# Mutations at the interface of a minibinder and dUTP diphosphatase

The target is dUTP diphosphatase from Faecalibaculum rodentium.

Target sequence: MILDKEEFTSKWSHMLDVQENLDKQIRQEYGITYTDMYNRNYYSYALMYLLGELSHELKAYWPWHEKTVEPVDMMKVKDKFIDCLQIILSWQNATWERVVETNYGLYQPVIKAWNAYRRDESTTVPMAARYVNGIPKWCGFSYVEPPVGAIIRLMNGLGFNIEEVYNAYVTKNRINHERQDNGY

Starting binder: SRAEETLRELLDEYSVLDVTEAIREAVSKMSRDDLLELFLVAYNEFKSSGDKDRREIALQVAKGAHRRLEVKFGLDAVPHEVLDIARARRQ

A model of the two together, with the target as the first chain:
């Protein structure tokens, strides 16, 4: 099956690790913790801002905004989607730490993503109307937990599969690859 | 135990910034039972250590063990009952 659980969970887990490495550098350099990010709602602010940029690239705005609307550039759409994904991954890593630190439960970021991915039968039917309708619906995401289901529905509605998302994410975040390649 | 030796090595030989790859390598070789023990001993180190860097490395080890359990073994890889018992001893 093209939606192999092991393939998906391995790719999602690797993206979480890549994001953790980037976030660790920021935490060390600036003295900012995941708890600070939560207490200031920075994940929610960042995601709302980036969703606005994504909506702009999708031309999902009012009809009289522009006299001549250029065609949607799906390369720019994918790039802005990856920006949104980066926030979700960082938020998942922070949620794991918060849950472990404060209430002794466990947050399961990889399994949450897999369960959302496998349940969306629309992954095989990309539709412009669908993703336009989806953006407003999940703008009310939870400030406590990352809206993983919403980001995966957006991914599928835009017609992106996990392999191309993973490759775009890794390419965009080459800092971790450069460090691995340099072995230092 | 293997888990305790692995945790000690990671704490003693790596910094916060360079431990991630070593964690991935270590957990990729471990059985389900070793991963569960690694999670628990790393969590206990995180809660008990007074050293900031050791606490952070221990937390990252626990995260890596759990993440491996998620990928290989699914939703019931770390029984909440076991974790609750370990945490209750802290009281």
């Amino acid at each position: 099956m093209i939606l192999d659980k092991e393939e998906f969970t391995s790719k999602w887990s690797h993206m979480l690790d890549v994001q953790e490495n980037l976030d660790k550098q920021i935490r060390q350099e600036y003295g900012i913790t995941y708890t600070d990010m939560y207490n200031r709602n920075y994940y929610s602010y960042a995601l709302m801002y980036l969703l606005g940029e994504l909506s702009h690239e999708l031309k999902a705005y009012w009809p009289w905004h522009e006299k001549t609307v250029e065609p949607v550039d799906m390369m720019k759409v994918k790039d802005k989607f990856i920006d949104c994904l980066q926030i979700i991954l960082s938020w998942q890593n922070a949620t794991w730490e918060r849950v472990v630190e404060t209430n002794y439960g466990l947050y399961q970021p990889v399994i949450k993503a897999w369960n959302a991915y496998r349940r969306d039968e629309s992954t095989t039917v990309p539709m412009a109307a669908r993703y336009v309708n989806g953006i407003p619906k999940w703008c009310g995401f939870s400030y406590v937990e990352p809206p993983v289901g919403a980001i995966i529905r957006l991914m599928n509605g835009l017609g992106f599969n996990i392999e191309e998302v993973y490759n775009a994410y890794v390419t965009k975040n080459r800092i971790n690859h450069e460090r691995q390649d340099n072995g230092y | 135990s293997r888990a305790e030796e692995t945790l000690r090595e990671l704490l003693d030989e790596y910094s916060v910034l360079d431990v991630t790859e070593a964690i991935r390598e270590a957990v990729s070789k471990m059985s389900r039972d070793d991963l569960l023990e690694l999670f628990l001993v790393a969590y206990n180190e995180f809660k008990s250590s007074g050293d900031k860097d050791r606490r952070e490395i221990a937390l990252q080890v626990a995260k890596g063990a759990h993440r491996r359990l998620e990928v290989k073994f699914g939703l019931d890889a770390v029984p909440h009952e076991v974790l609750d018992i370990a945490r209750a001893r802290r009281q």

All structures here, and every gain, loss or tie, are computed rather than measured.

## Helix 4 and its neighbours

In round 1, the binder mutations Tyr43Leu/Glu70Leu rank far lower than the starting design, and no reliable complex emerges. Tyr43 on helix 3 rests against target Val100, while Glu70 on helix 4 touches target Gln108 and hydrogen-bonds to the backbone of Val110 and Ile111. Leucine cannot make those bonds, which may explain the drop.

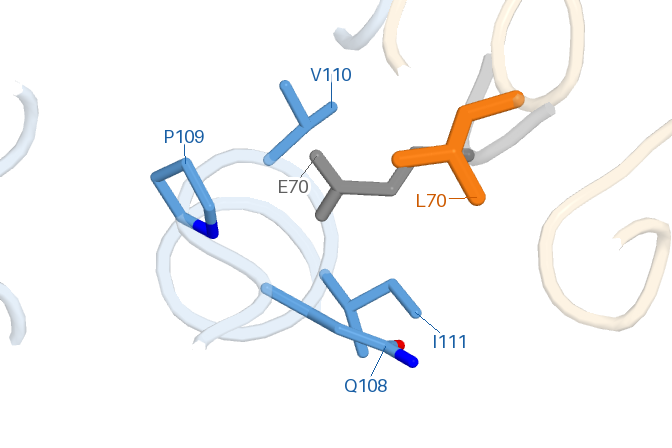
Glu70Leu beside target Gln108, Val110 and Ile111, with the old side chain gray, the new one orange and target residues blue. Each close-up shows one of several predicted models, with close polar atoms joined by dashes; the text goes by what most predictions agree on, which may be fewer bonds.

Round 2, Gln60Lys/His80Ile, is predicted to weaken binding greatly. Gln60 hydrogen-bonds to target Glu20 and Glu97, whereas lysine ends up near the like charge of target Lys24. The binder shifts, perhaps through repulsion, and its Leu17 and Thr20 lose their hold on that lysine. Neither residue at position 80 makes lasting contact.

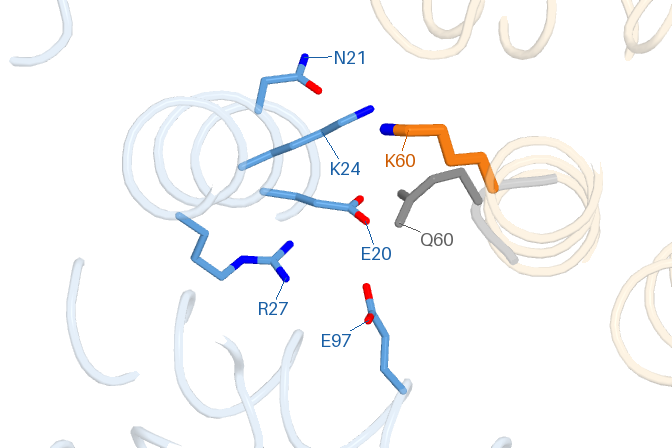
Gln60Lys with target Glu20, Lys24 and Glu97.

Lys63Phe/Glu70Ile ranks far worse in round 3, with no dependable placement of the binder. Lys63 forms salt bridges to target Glu20 and Glu97 and lies along Trp96. Phenylalanine offers those acids no countercharge, and isoleucine removes the hydrogen bonding at position 70. Either loss could be responsible.

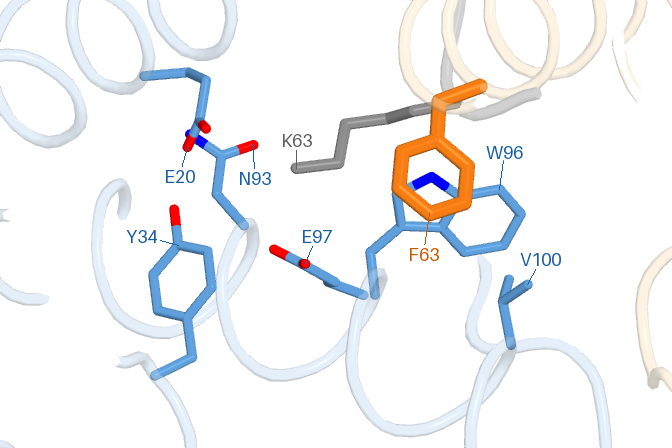
Lys63Phe with target Glu20, Trp96 and Glu97.

Round 4 introduces Val16Tyr/Val78Met and ranks much lower. Val16 on helix 2 bonds to target Lys24 through its backbone, and Val78, in a loop, touches target Leu106. Both replacements are larger, but the modelled complex is too uncertain to show whether crowding is the cause.

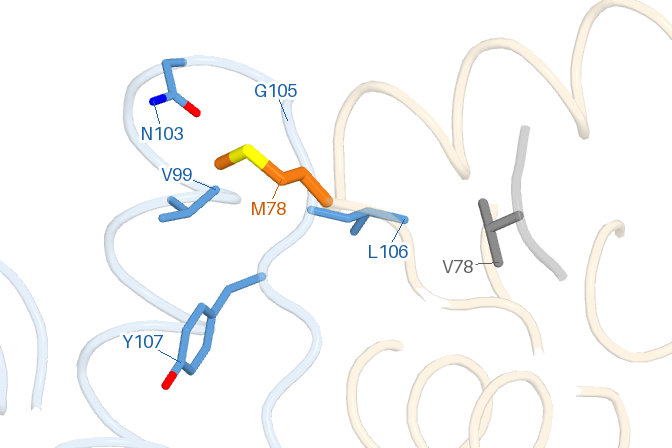
Val78Met near target Leu106, with the variant laid onto the earlier pose.

Leu17Trp/Arg67Tyr, in round 5, is predicted to weaken binding sharply and leaves the docking unresolved. Leu17 nestles against target Lys24, Gln25 and Gln28, where tryptophan may be too bulky. Arg67 pairs with target Asp17 and hydrogen-bonds to Asn93, and tyrosine cannot replace its charge.

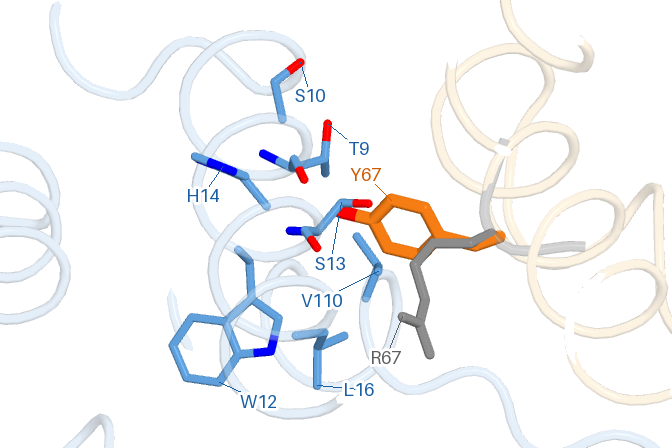
Arg67Tyr near target Ser13 and Leu16, with the variant laid onto the earlier pose.

In round 6, Lys63Asn/His80Thr ranks far lower, again without a trustworthy complex. Asparagine is polar, but too short and uncharged to reproduce the lysine's salt bridges to target Glu20 and Glu97. Since His80 has no persistent contact, position 63 is the likelier cause.

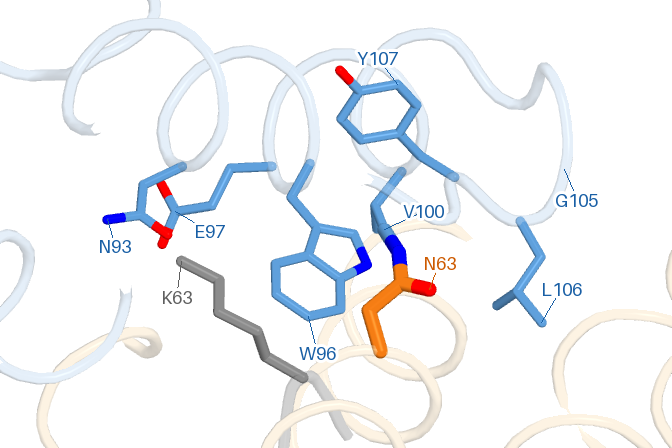
Lys63Asn with target Asn93, Trp96 and Glu97.

## The edges and centre of the interface

Round 7, Val71Arg/Arg90Met, ranks much worse. Val71 on helix 4 sits against target Thr9, and Arg90 on helix 5 only grazes target Tyr104. The variant has no well-defined binding mode, and these modest contacts do not explain so large a fall.

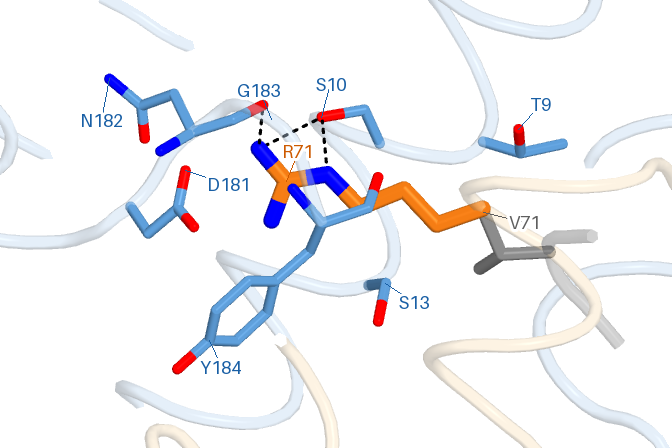
Val71Arg with target Thr9, Ser10 and Ser13.

Leu59Tyr/Arg87Trp ranks lower in round 8. Tyrosine keeps the leucine's contacts with target Trp96 and Glu97 and adds a hydrogen bond to the latter, while Trp87 settles against target Asn103, which arginine only brushes. Other contacts rearrange: binder Lys47 gains a salt bridge to target Glu101, but binder Leu17 and Phe39 lose contact with target Lys24 and Leu106, respectively. The larger rings may disturb the wider fit.

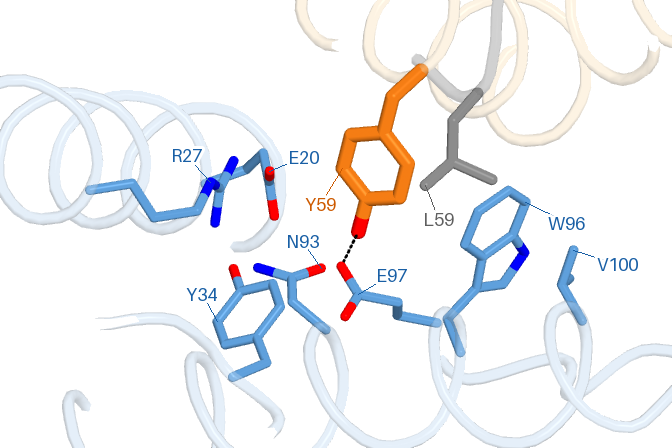
Leu59Tyr with target Trp96 and Glu97.

With Leu17Phe/Glu70Asp, round 9 ranks far lower and the binder's position becomes uncertain. Aspartate keeps the charge but may fall short of the backbone of target Val110 and Ile111. Phenylalanine could also fit poorly beside target Lys24, Gln25 and Gln28.

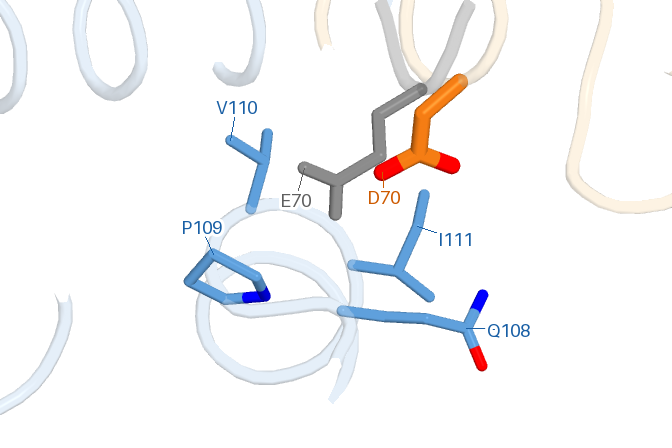
Glu70Asp with target Gln108, Val110 and Ile111.

In round 10, Leu59Ala/Val78Ile ranks higher and replaces the starting design as the running best. Alanine only skims target Trp96 and Glu97, and isoleucine retains the contact with target Leu106. Binder Phe46 and Lys47 now reach target Val100, and binder Gln60 trades its hydrogen bond to target Glu97 for one to Lys24. Some contacts, including binder His66 against the face of target Trp96, are lost. A smaller residue at 59 may let helix 3 settle closer, though neither mutation is tested alone.

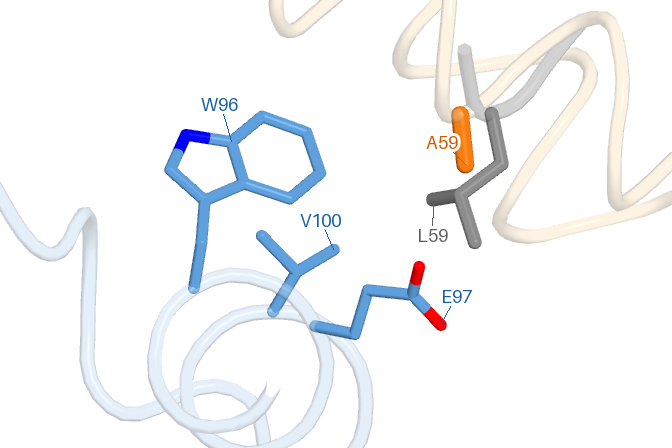
Leu59Ala with target Trp96, Glu97 and Val100.

Lys47Val/Asp76Glu, in round 11, ranks worse than the new running best. Lys47 on helix 3 hydrogen-bonds to target Asn103 and the backbone of Val100 and Glu101, whereas the short, nonpolar valine loses touch with the target. Position 76 stays marginal near target Ile111, so the missing lysine probably matters more.

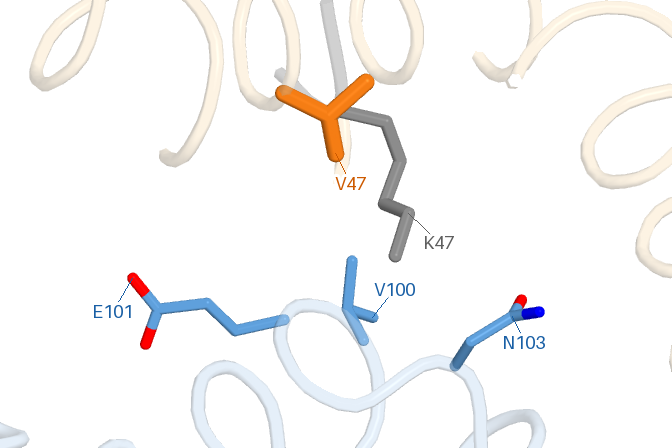
Lys47Val with target Val100, Glu101 and Asn103.

Round 12, Thr20Tyr/Phe39Val, is predicted to weaken binding severely, and no credible complex forms. Thr20 hydrogen-bonds to target Asn21 and Lys24, a role the much longer tyrosine may not fill. Valine also removes the ring with which Phe39 covers target Leu106.

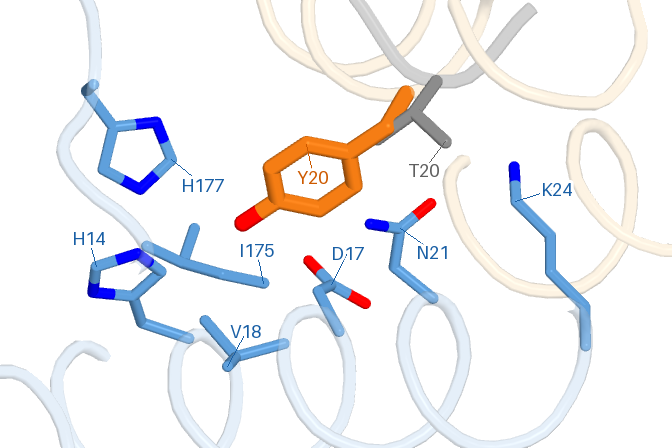
Thr20Tyr with target Asp17, Asn21 and Lys24.

## Around target Trp96 and the nearby loop

Asp18Ser/His66Gln is predicted to strengthen binding in round 13, and both mutations join the running best. Glutamine preserves the histidine's hydrogen bond to target Trp96 and its contact with Leu106, gives up touching Gln108, and adds a bond to the backbone of Tyr107. Its flexible amide, both donor and acceptor, plausibly suits this exposed backbone. Elsewhere, binder Arg90 gains contact with target Tyr104 and binder Ile78 drifts from target Leu106. Position 18 stays off the interface, although an indirect contribution is possible.

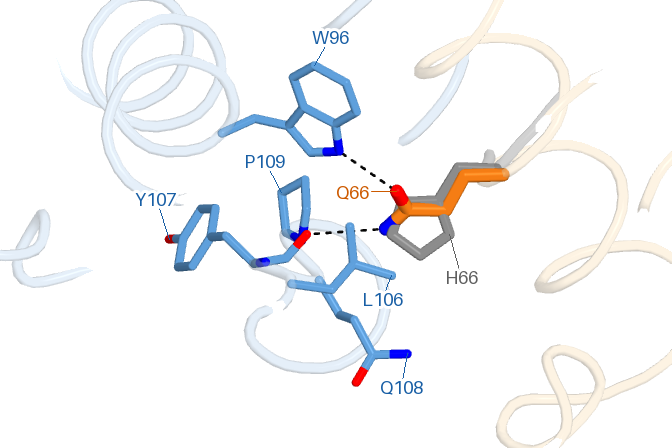
His66Gln with target Trp96, Leu106 and Tyr107.

Round 14 tests Gln66Leu/Glu70Val, which ranks far lower and cannot be placed reliably. Gln66 hydrogen-bonds to target Trp96 and Tyr107, and Glu70 now bonds to target Gln108. Hydrocarbon side chains can do neither, suggesting that this patch needs polar partners despite its hydrophobic residues.

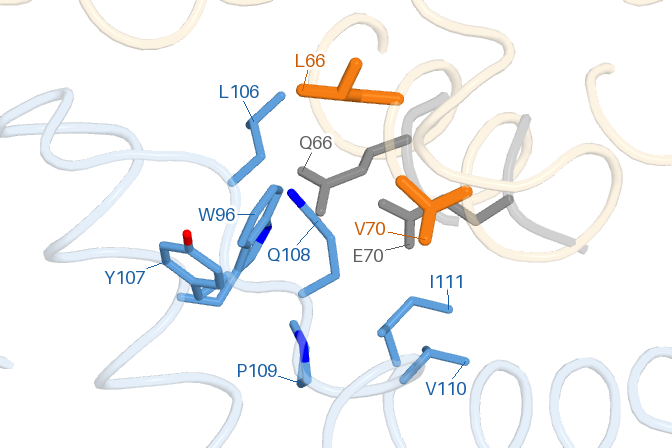
Gln66Leu/Glu70Val with target Trp96, Tyr107, Gln108 and Ile111.

In round 15, Ala62Leu/Ile78Phe ranks far worse. Ala62 lies directly against target Trp96, and Ile78 is at the fringe of target Leu106. The added bulk may hold the helices off the target, but the model is too uncertain to locate a clash.

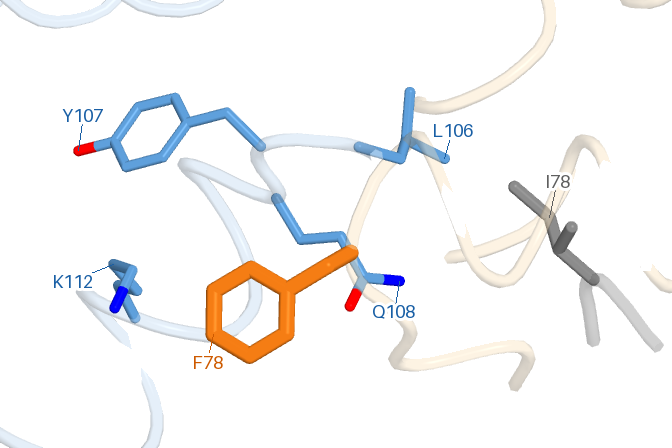
Ile78Phe near target Leu106 and Tyr107, with the variant laid onto the earlier pose.

Lys72Arg/Arg90Tyr leaves the ranking essentially unchanged in round 16 and is not carried forward. Arginine at 72 drops the lysine's salt bridge to target Glu6. Tyr90 only brushes target Asn103, where Arg90 bonds to the backbone and also touches Tyr104. These peripheral contacts appear to contribute little.

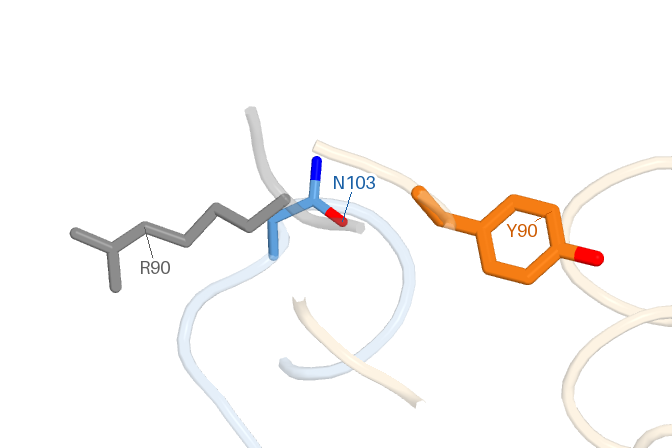
Arg90Tyr beside target Asn103, with the old binder laid onto the new pose.

Round 17, Tyr43Phe/Ala62Ser, ranks about level with the running best, which is retained. Phenylalanine keeps the contact with target Val100 and adds Trp96, so the tyrosine hydroxyl seems dispensable. Serine, nearly as small as alanine, still fits against that tryptophan. In the loop after helix 4, Leu75 loses its contacts while Asp76 pairs with target Lys5.

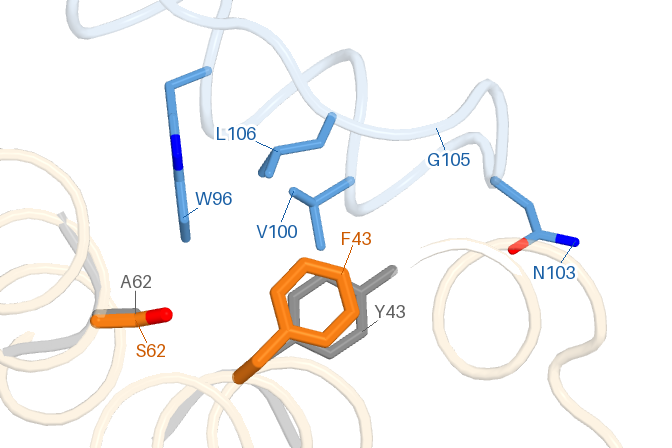
Tyr43Phe/Ala62Ser with target Trp96 and Val100.

Phe46Asn/Arg55Tyr ranks lower in round 18. Phe46 spreads across target Trp96, Glu97, Val100 and Glu101, whereas asparagine scarcely reaches Val100. Tyrosine forfeits the salt bridge from Arg55 to target Glu101. Lost nonpolar coverage and lost charge pairing could each contribute.

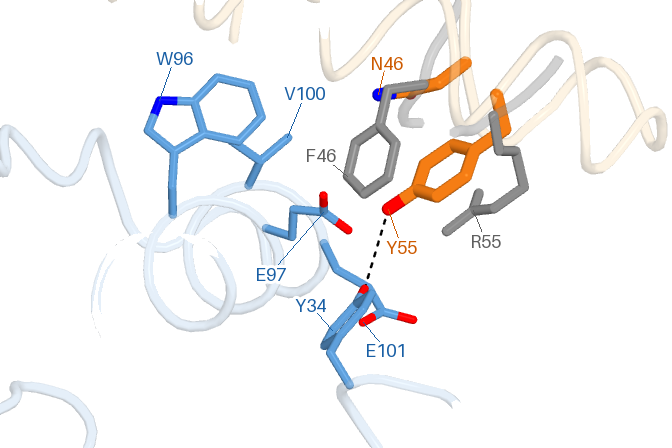
Phe46Asn/Arg55Tyr with target Trp96, Val100 and Glu101.

## The interface as a whole

The best design comes from round 13 and carries Asp18Ser/Leu59Ala/His66Gln/Val78Ile. It ranks far higher than the start, with a confidently modelled interface.

Final binder: SRAEETLRELLDEYSVLSVTEAIREAVSKMSRDDLLELFLVAYNEFKSSGDKDRREIAAQVAKGAQRRLEVKFGLDAIPHEVLDIARARRQ

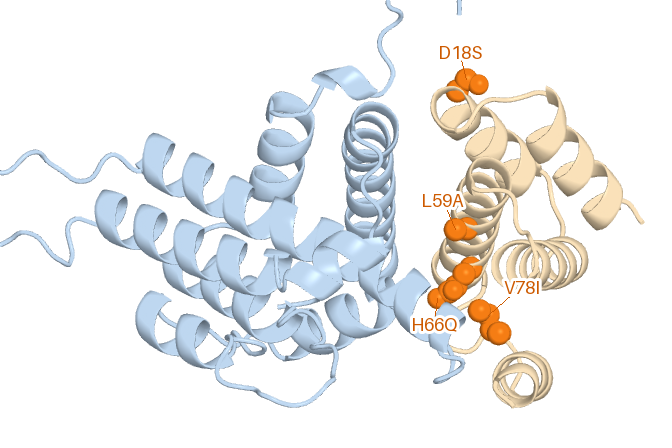
The final complex, with the target pale blue, the binder pale orange and the side chains that differ from the start as orange spheres.

Because mutations come in pairs, preferences at single positions are inferences. The predictions favor a binder that covers target Trp96, Val100 and Leu106 with aromatic residues at 39, 43 and 46, while keeping its positions 59 and 62 small.

Around this core, they favor polar side chains with enough reach. Binder Lys63 matches target Glu20 and Glu97, binder Gln60 bonds to target Lys24, and binder Lys47 and Arg55 serve target Asn103 and Glu101. Binder Gln66 and Glu70 supply hydrogen bonds to target Trp96, Tyr107 and Gln108. On helix 2, Leu17 and Thr20 suit the surface around target Lys24, while peripheral positions 72 and 90 tolerate some change.

The predictions disfavor hydrophobic replacements at binder positions 47, 63, 66 and 70, shorter polar residues at 63 and 70, a positive charge at 60, and added bulk at 16, 17, 20, 59 and 62.